The site on this bacterial muconolactone isomerase domain-containing protein poses a mixed chemical problem. Its largely helical surface sets nonpolar side chains, which gain from burial, among charged and polar ones, which need partners to replace any water they lose. The binder is an antibody Fv made of VH and VL. All structures and changes in binding described here come from computation, not experiment.

Target sequence: MHFMVINRTRPDLTAAQYQELGKLAEAFYTAPPAGIRLHSDWAAADGSGTYAILEAESLDLLEQVQTPFRPFVAMENIQVRPLSGWRK

Starting design: VH: QVQLVQSGAEVKKPGSSVKVSCKASGYTSTNLIISWVRQAPGQGLEYLGIIDTAEDIINYNEKFKGRVTITADKSTSTAYMELSSLRSEDTAVYYCARGFHFFPGLPTLLVVWGQGTMVTVSS VL: DVVMTQSPLSLPVTLGQPASISCRSSQSLLDSNGNTNLYWFQQRPGQSPRRLIYKVSNQSSGVPDRFSGSGSGTDFTLKISRVEAEDVGVYYCMQGLELSLTFGQGTKLEIK

Numbering is sequential along each chain and follows no antibody scheme. At the start, CDR-H3 of VH lies against the target helix from L21 to Y29, and VL R51 forms a salt bridge with target E26. Each mutant is made from, and compared with, the best design so far, called the parent.

## Mutant 1: VH 102 and 108

VH receives two CDR-H3 edits, F to L at position 102 and T to S at position 108. F102 rests against target A25, E26 and Y29, while T108 has no lasting target contact. The mutant far outperforms the starting design in silico and becomes the parent.

VH L102 keeps those contacts and adds target G22, and VH S108 hydrogen-bonds to target E26, although VH S29 loses its hydrogen bond to target D41. Leucine may fit better beside the small glycine and alanine, but this comparison cannot divide the credit between the edits.

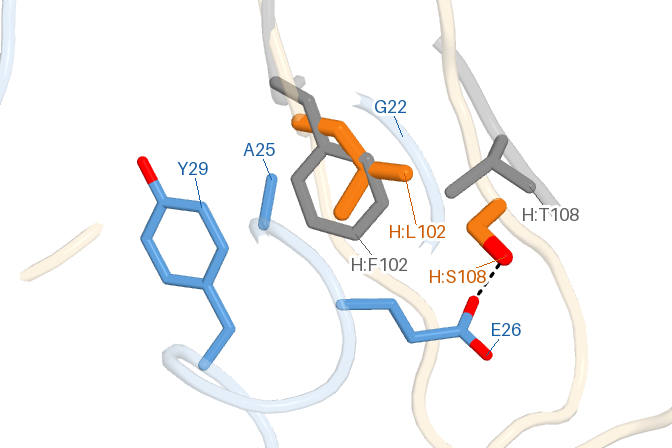
VH F to L at position 102 and T to S at position 108, with old side chains gray, new ones orange, and target G22, A25, E26 and Y29 blue. These views use one predicted model apiece and draw its polar contacts as dashes; some don't hold up in repeat predictions, and the text doesn't count them.

## Mutant 2: VH 103

The VH edit is F to Y at position 103, where phenylalanine contacts target Y18 and L21. Predicted performance is about unchanged, so the parent stays. Tyrosine meets the same residues, suggesting that its hydroxyl is tolerated but adds little.

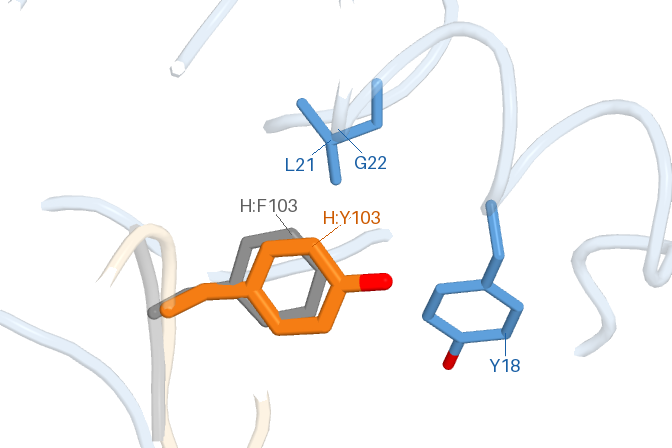
VH F to Y at position 103, with target Y18, L21 and G22.

## Mutant 3: VH 106

In VH, L to Y at position 106 replaces a CDR-H3 residue with no consistent target contact. This mutant outperforms the parent in silico and is carried forward. The tyrosine only grazes target Y18, Q19 and G22. Its longer reach and polar tip may suit this stretch of helix, though such light contact is an incomplete explanation.

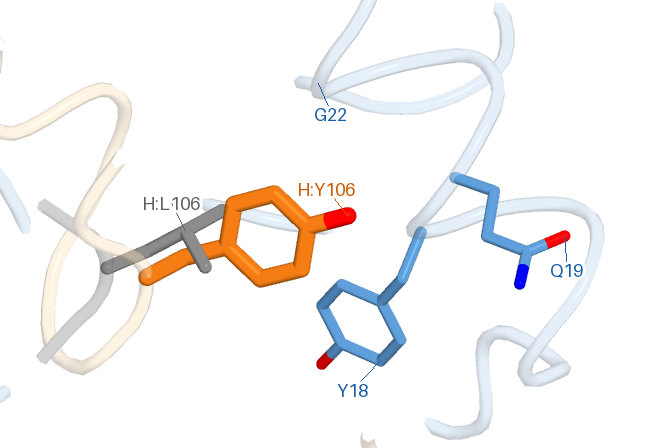
VH L to Y at position 106, with target Y18, Q19 and G22.

## Mutant 4: VL 60

The VL edit is S to T at position 60, a CDR-L2 site that brushes target E26. The mutant roughly matches the parent in silico and is not retained. Threonine is equally peripheral, so its extra methyl probably finds little to cover.

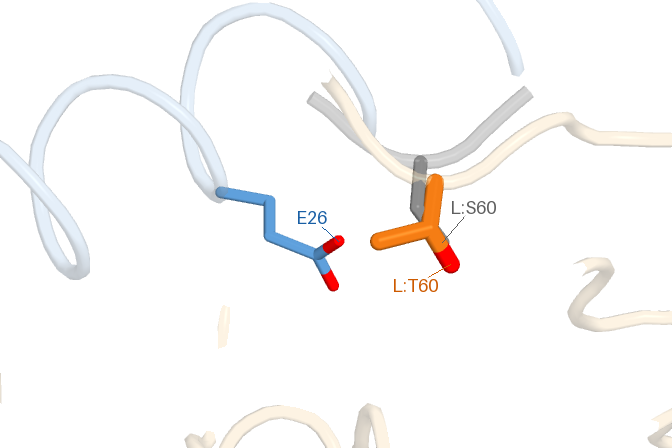
VL S to T at position 60, with target E26.

## Mutant 5: VH 102 and 103

VH takes L to I at position 102 and F to D at position 103. The leucine contacts target G22, A25, E26 and Y29, and the phenylalanine contacts target Y18 and L21. In silico, the mutant underperforms by a wide margin, and the parent stands.

The complex cannot be modelled reliably, so new contacts are unknown. Reshaping one hydrophobic residue while charging its neighbour could disrupt the loop's fit, but their effects are not separated here.

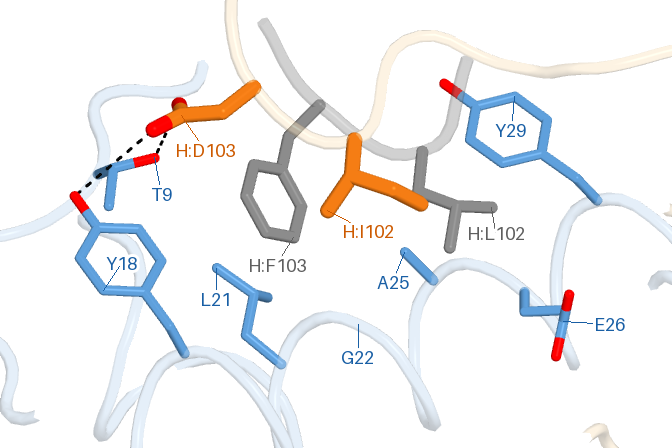
VH L to I at position 102 and F to D at position 103, with target residues including Y18, L21, A25 and Y29.

## Mutant 6: VL 58

In VL, N to E at position 58 alters a CDR-L2 residue lying against target K23. The prediction hardly moves, and the parent is kept. Glutamate contacts target Q19 instead, with no salt bridge to the lysine, so the added charge appears to go unused.

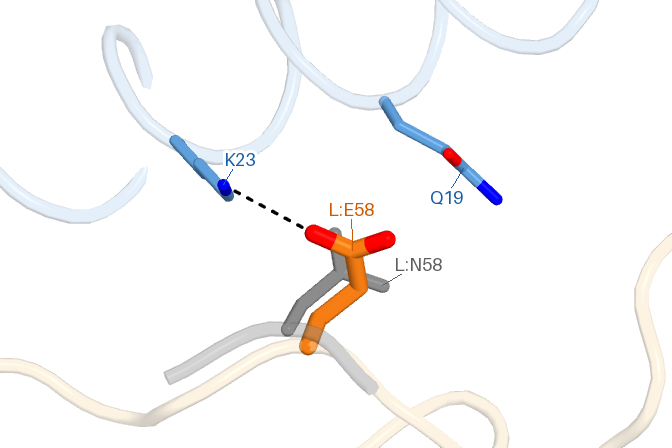
VL N to E at position 58, with target Q19 and K23.

## Mutant 7: VH 29 and 103

The VH edits are S to L at position 29 and F to L at position 103. The serine, in CDR-H1, skims target L38, while the phenylalanine sits against target Y18 and L21. The mutant is about level with the parent in silico, and neither edit is kept.

VH L29 contacts target Y29 and S40 and forms a backbone hydrogen bond with target L38. VH L103 retains both partners, but VH L102 loses target G22. Gains and losses may cancel, and a ring at 103 seems dispensable in this combination.

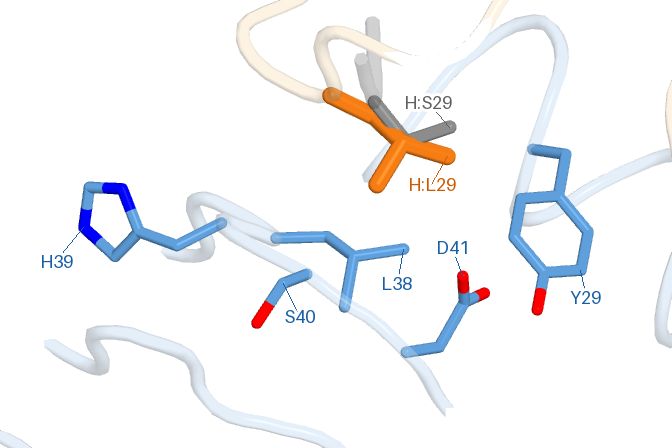
VH S to L at position 29, with target Y29, L38, H39, S40 and D41.

## Mutant 8: VH 106

The VH edit Y to H at position 106 replaces a ring in light contact with target Y18, Q19 and G22. Computed performance is similar, and tyrosine stays. Histidine grazes only target Y18, suggesting that a smaller polar ring can serve here too.

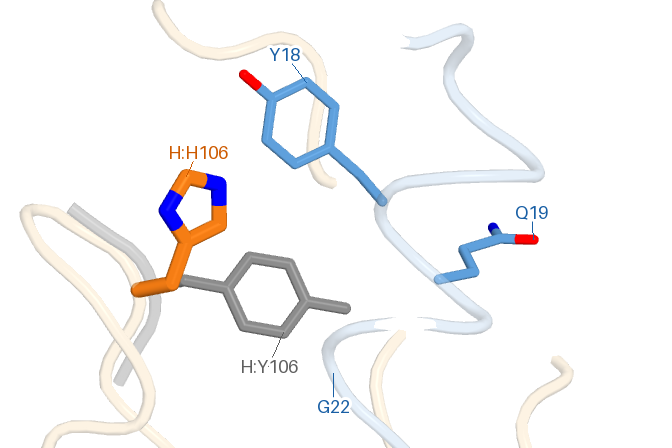
VH Y to H at position 106, with target Y18, Q19 and G22.

## Mutant 9: VH 108

In VH, S to Y at position 108 changes a residue hydrogen-bonded to target E26. The mutant severely underperforms the parent in silico and is discarded. No dependable binding geometry emerges. One plausible reason is that the bulky ring cannot fit where serine approaches the glutamate.

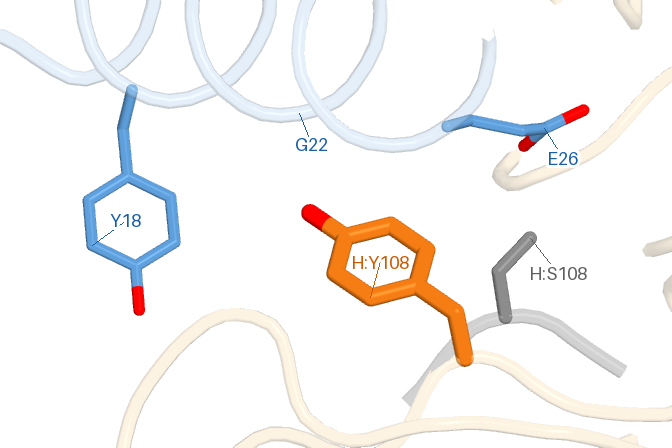
VH S to Y at position 108, with target Y18, G22 and E26.

## Mutant 10: VH 102 and 111

VH carries L to I at position 102 and V to P at position 111. The leucine covers target G22, A25, E26 and Y29, and the valine also meets E26. The mutant underperforms in silico, leaving the parent in place.

VH I102 retains only target A25 and Y29, and VH P111 contacts target T30. VH V2 loses its backbone hydrogen bond to T30, while VH V2, Y27 and F103 gain target P32, F28 and G22, respectively. Lost packing around target E26 may outweigh these additions, and either edit could contribute.

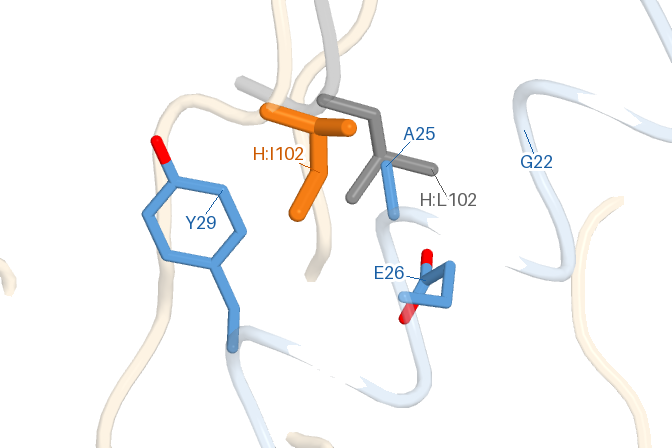
VH L to I at position 102, with target G22, A25, E26 and Y29.

## Mutant 11: VH 102

Here the VH edit L to I at position 102 is made alone, at the leucine spanning target G22, A25, E26 and Y29. It underperforms the parent in silico and is dropped.

Isoleucine again loses target G22 and E26. VH V2 and F100 release target T30, although VH N31 gains a hydrogen bond to target D41 and VL Y54 settles against target E26. Because isoleucine is an isomer of leucine, shape is the likely cause: branching nearer the backbone may hinder seating on the helix.

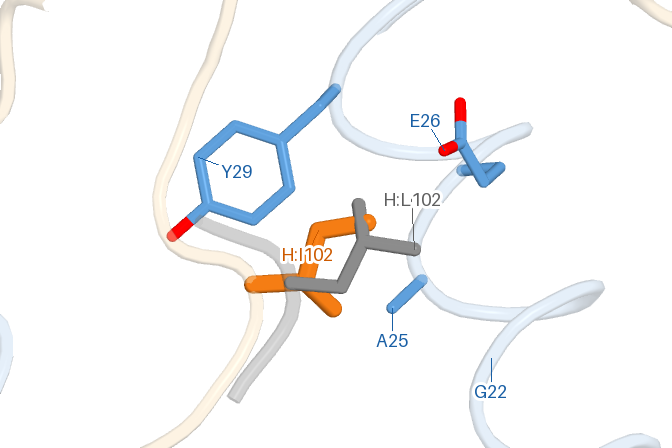
VH L to I at position 102, beside target G22, A25, E26 and Y29.

## Mutant 12: VH 103

The single VH edit is F to D at position 103, whose ring lies against target Y18 and L21. The mutant underperforms greatly in silico, and the parent remains. Aspartate makes only glancing contact with target T9, and VH L102 loses target G22. A short, charged side chain probably cannot cover the nonpolar patch that phenylalanine, tyrosine and leucine all reach.

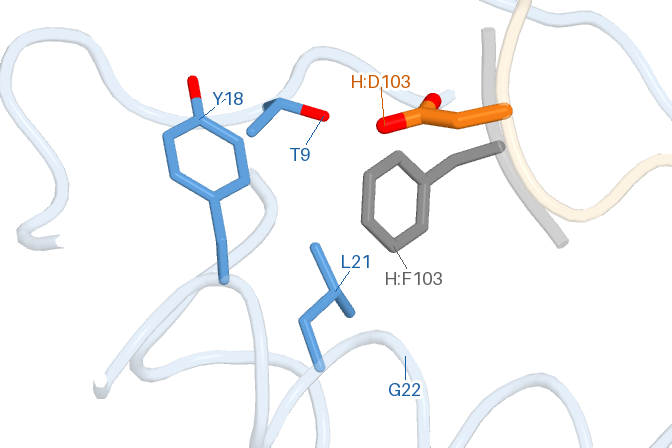
VH F to D at position 103, with target T9, Y18, L21 and G22.

## Mutant 13: VH 28

In VH, T to I at position 28 alters a CDR-H1 residue that just reaches target L38. The predicted result is neutral, and the edit is not kept. Isoleucine's contact is equally faint, so its added hydrophobic surface probably stays unburied.

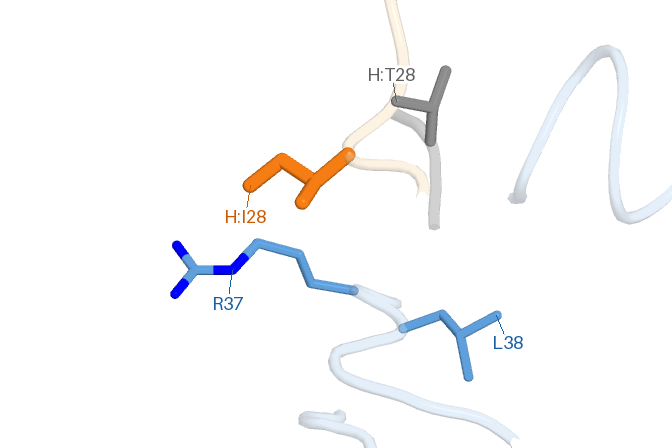
VH T to I at position 28, with target R37 and L38.

## Mutant 14: VH 107

The VH edit is P to I at position 107, a CDR-H3 site without persistent target contact. In silico, the mutant outperforms the parent and replaces it. Isoleucine also stays off the target, but VH F103 and Y106 now rest against target G22. The effect is plausibly indirect, with removal of proline's backbone constraint letting the loop settle closer.

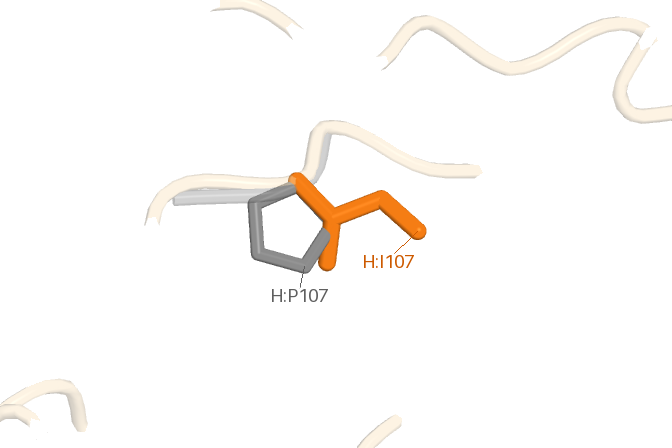
VH P to I at position 107, with no target residue near enough to draw.

## Mutant 15: VH 27 and 102

VH receives Y to W at position 27 and L to S at position 102. The tyrosine contacts target P32 and L38, and the leucine contacts target G22, A25, E26 and Y29. The mutant heavily underperforms the parent in silico and is set aside.

VH W27 only brushes target Y29, which is also the sole partner of VH S102. Some contacts form elsewhere, but VH V2 loses its hydrogen bond to target T30, VH F100 leaves T30, and VH V111 leaves target E26. The interface appears to shift, through added bulk at 27, lost hydrophobic surface at 102, or both.

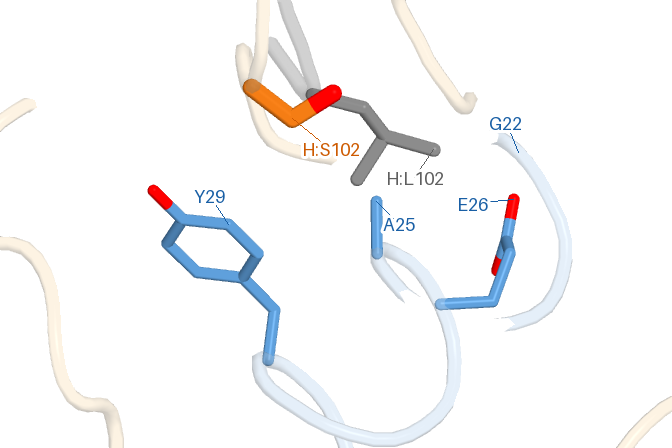
VH L to S at position 102, with target G22, A25, E26 and Y29.

## Mutant 16: VL 54 and 58

The VL edits are Y to W at position 54 and N to Y at position 58. The framework tyrosine skirts target G22, K23 and E26, while the asparagine contacts and hydrogen-bonds to target Q19. The mutant performs comparably in silico, so the parent stays.

VL W54 lies more firmly against target G22 and E26, and VL Y58 contacts target Q19 without the hydrogen bond. Added packing may offset the lost polar interaction.

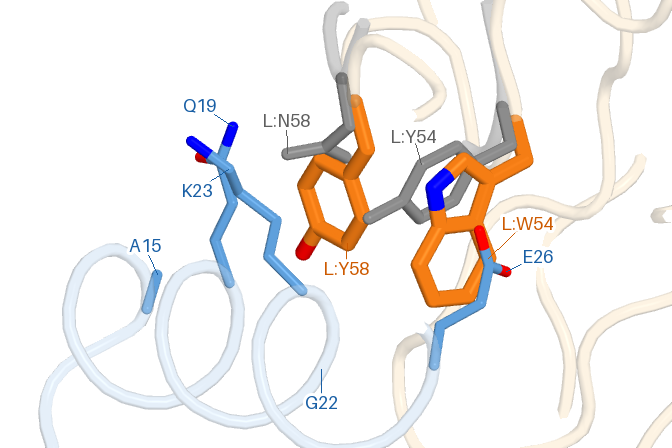
VL Y to W at position 54 and N to Y at position 58, with target A15, Q19, G22, K23 and E26.

## Mutant 17: VH 101

In VH, H to Y at position 101 changes a CDR-H3 residue in marginal contact with target Y29. The mutant underperforms the parent by a large margin in silico and is not kept. Tyrosine's own contact is just as marginal and does not explain this. However, VH F103 and Y106 both lose target G22, suggesting that the larger ring disturbs the loop's conformation.

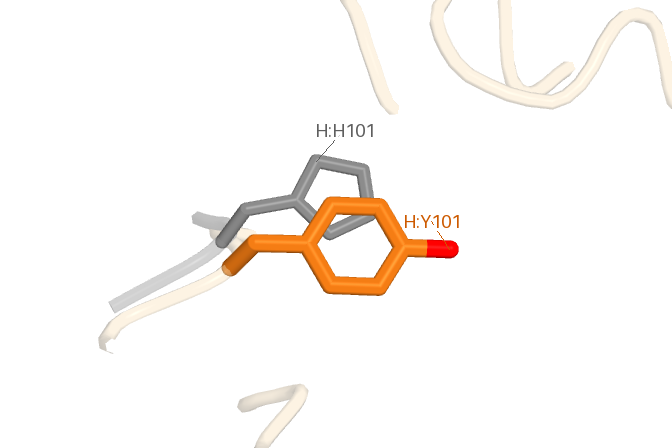
VH H to Y at position 101, with no target residue near enough to draw.

## Mutant 18: VH 108

The VH edit S to T at position 108 restores the starting residue where serine hydrogen-bonds to target E26. Predicted performance is essentially the same, and serine stays. Threonine keeps the bond and also rests against E26, so either small hydroxyl residue appears to suit this loop. That points toward VH L102 as the main source of the gain in mutant 1, although the background has since changed.

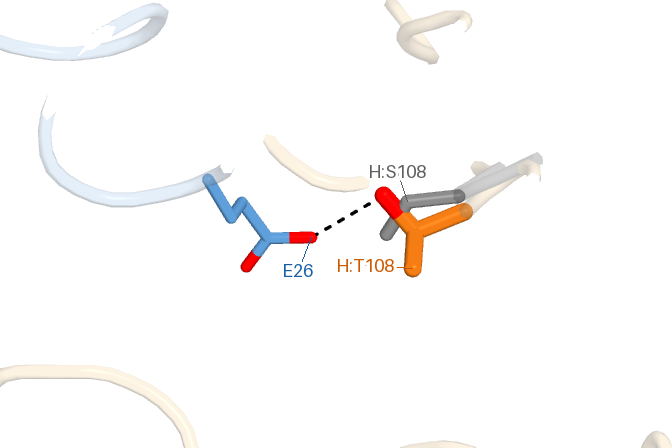
VH S to T at position 108, with target E26.

## The resulting design

The best design overall is mutant 14: VH: QVQLVQSGAEVKKPGSSVKVSCKASGYTSTNLIISWVRQAPGQGLEYLGIIDTAEDIINYNEKFKGRVTITADKSTSTAYMELSSLRSEDTAVYYCARGFHLFPGYISLLVVWGQGTMVTVSS VL: DVVMTQSPLSLPVTLGQPASISCRSSQSLLDSNGNTNLYWFQQRPGQSPRRLIYKVSNQSSGVPDRFSGSGSGTDFTLKISRVEAEDVGVYYCMQGLELSLTFGQGTKLEIK

It carries four VH edits: F to L at position 102, L to Y at position 106, P to I at position 107 and T to S at position 108. It far outperforms the starting design in silico, and its interface is predicted with confidence.

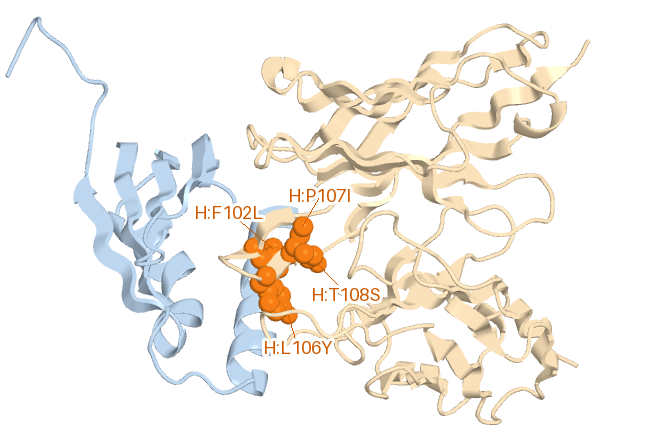
The final complex, with the target pale blue, the binder pale orange and side chains that differ from the start as orange spheres.

## What the predictions favor

The predictions favor a CDR-H3 fitted closely to the target helix from Y18 to T30. Leucine is preferred at VH 102, across target G22, A25, E26 and Y29. VH 103 calls for a sizeable hydrophobic group against target Y18 and L21. A polar ring suits VH 106, where the final tyrosine hydrogen-bonds to target Q19, and isoleucine is favored over proline at VH 107, probably through loop shape.

Target E26 takes a hydrogen bond from serine or threonine at VH 108, a salt bridge from VL R51 and packing from VH V111. Around this core, VH V2 and F100 meet target T30, VH Y27 covers target P32 and L38, VH P104 meets target T50, and VL N58 engages target Q19.

The edits tried at VH 28 and 29 and in VL bring no predicted gain. The changes to avoid in VH are isoleucine at 102, aspartate at 103, tyrosine at 101 or 108, and the pairing of tryptophan at 27 with serine at 102.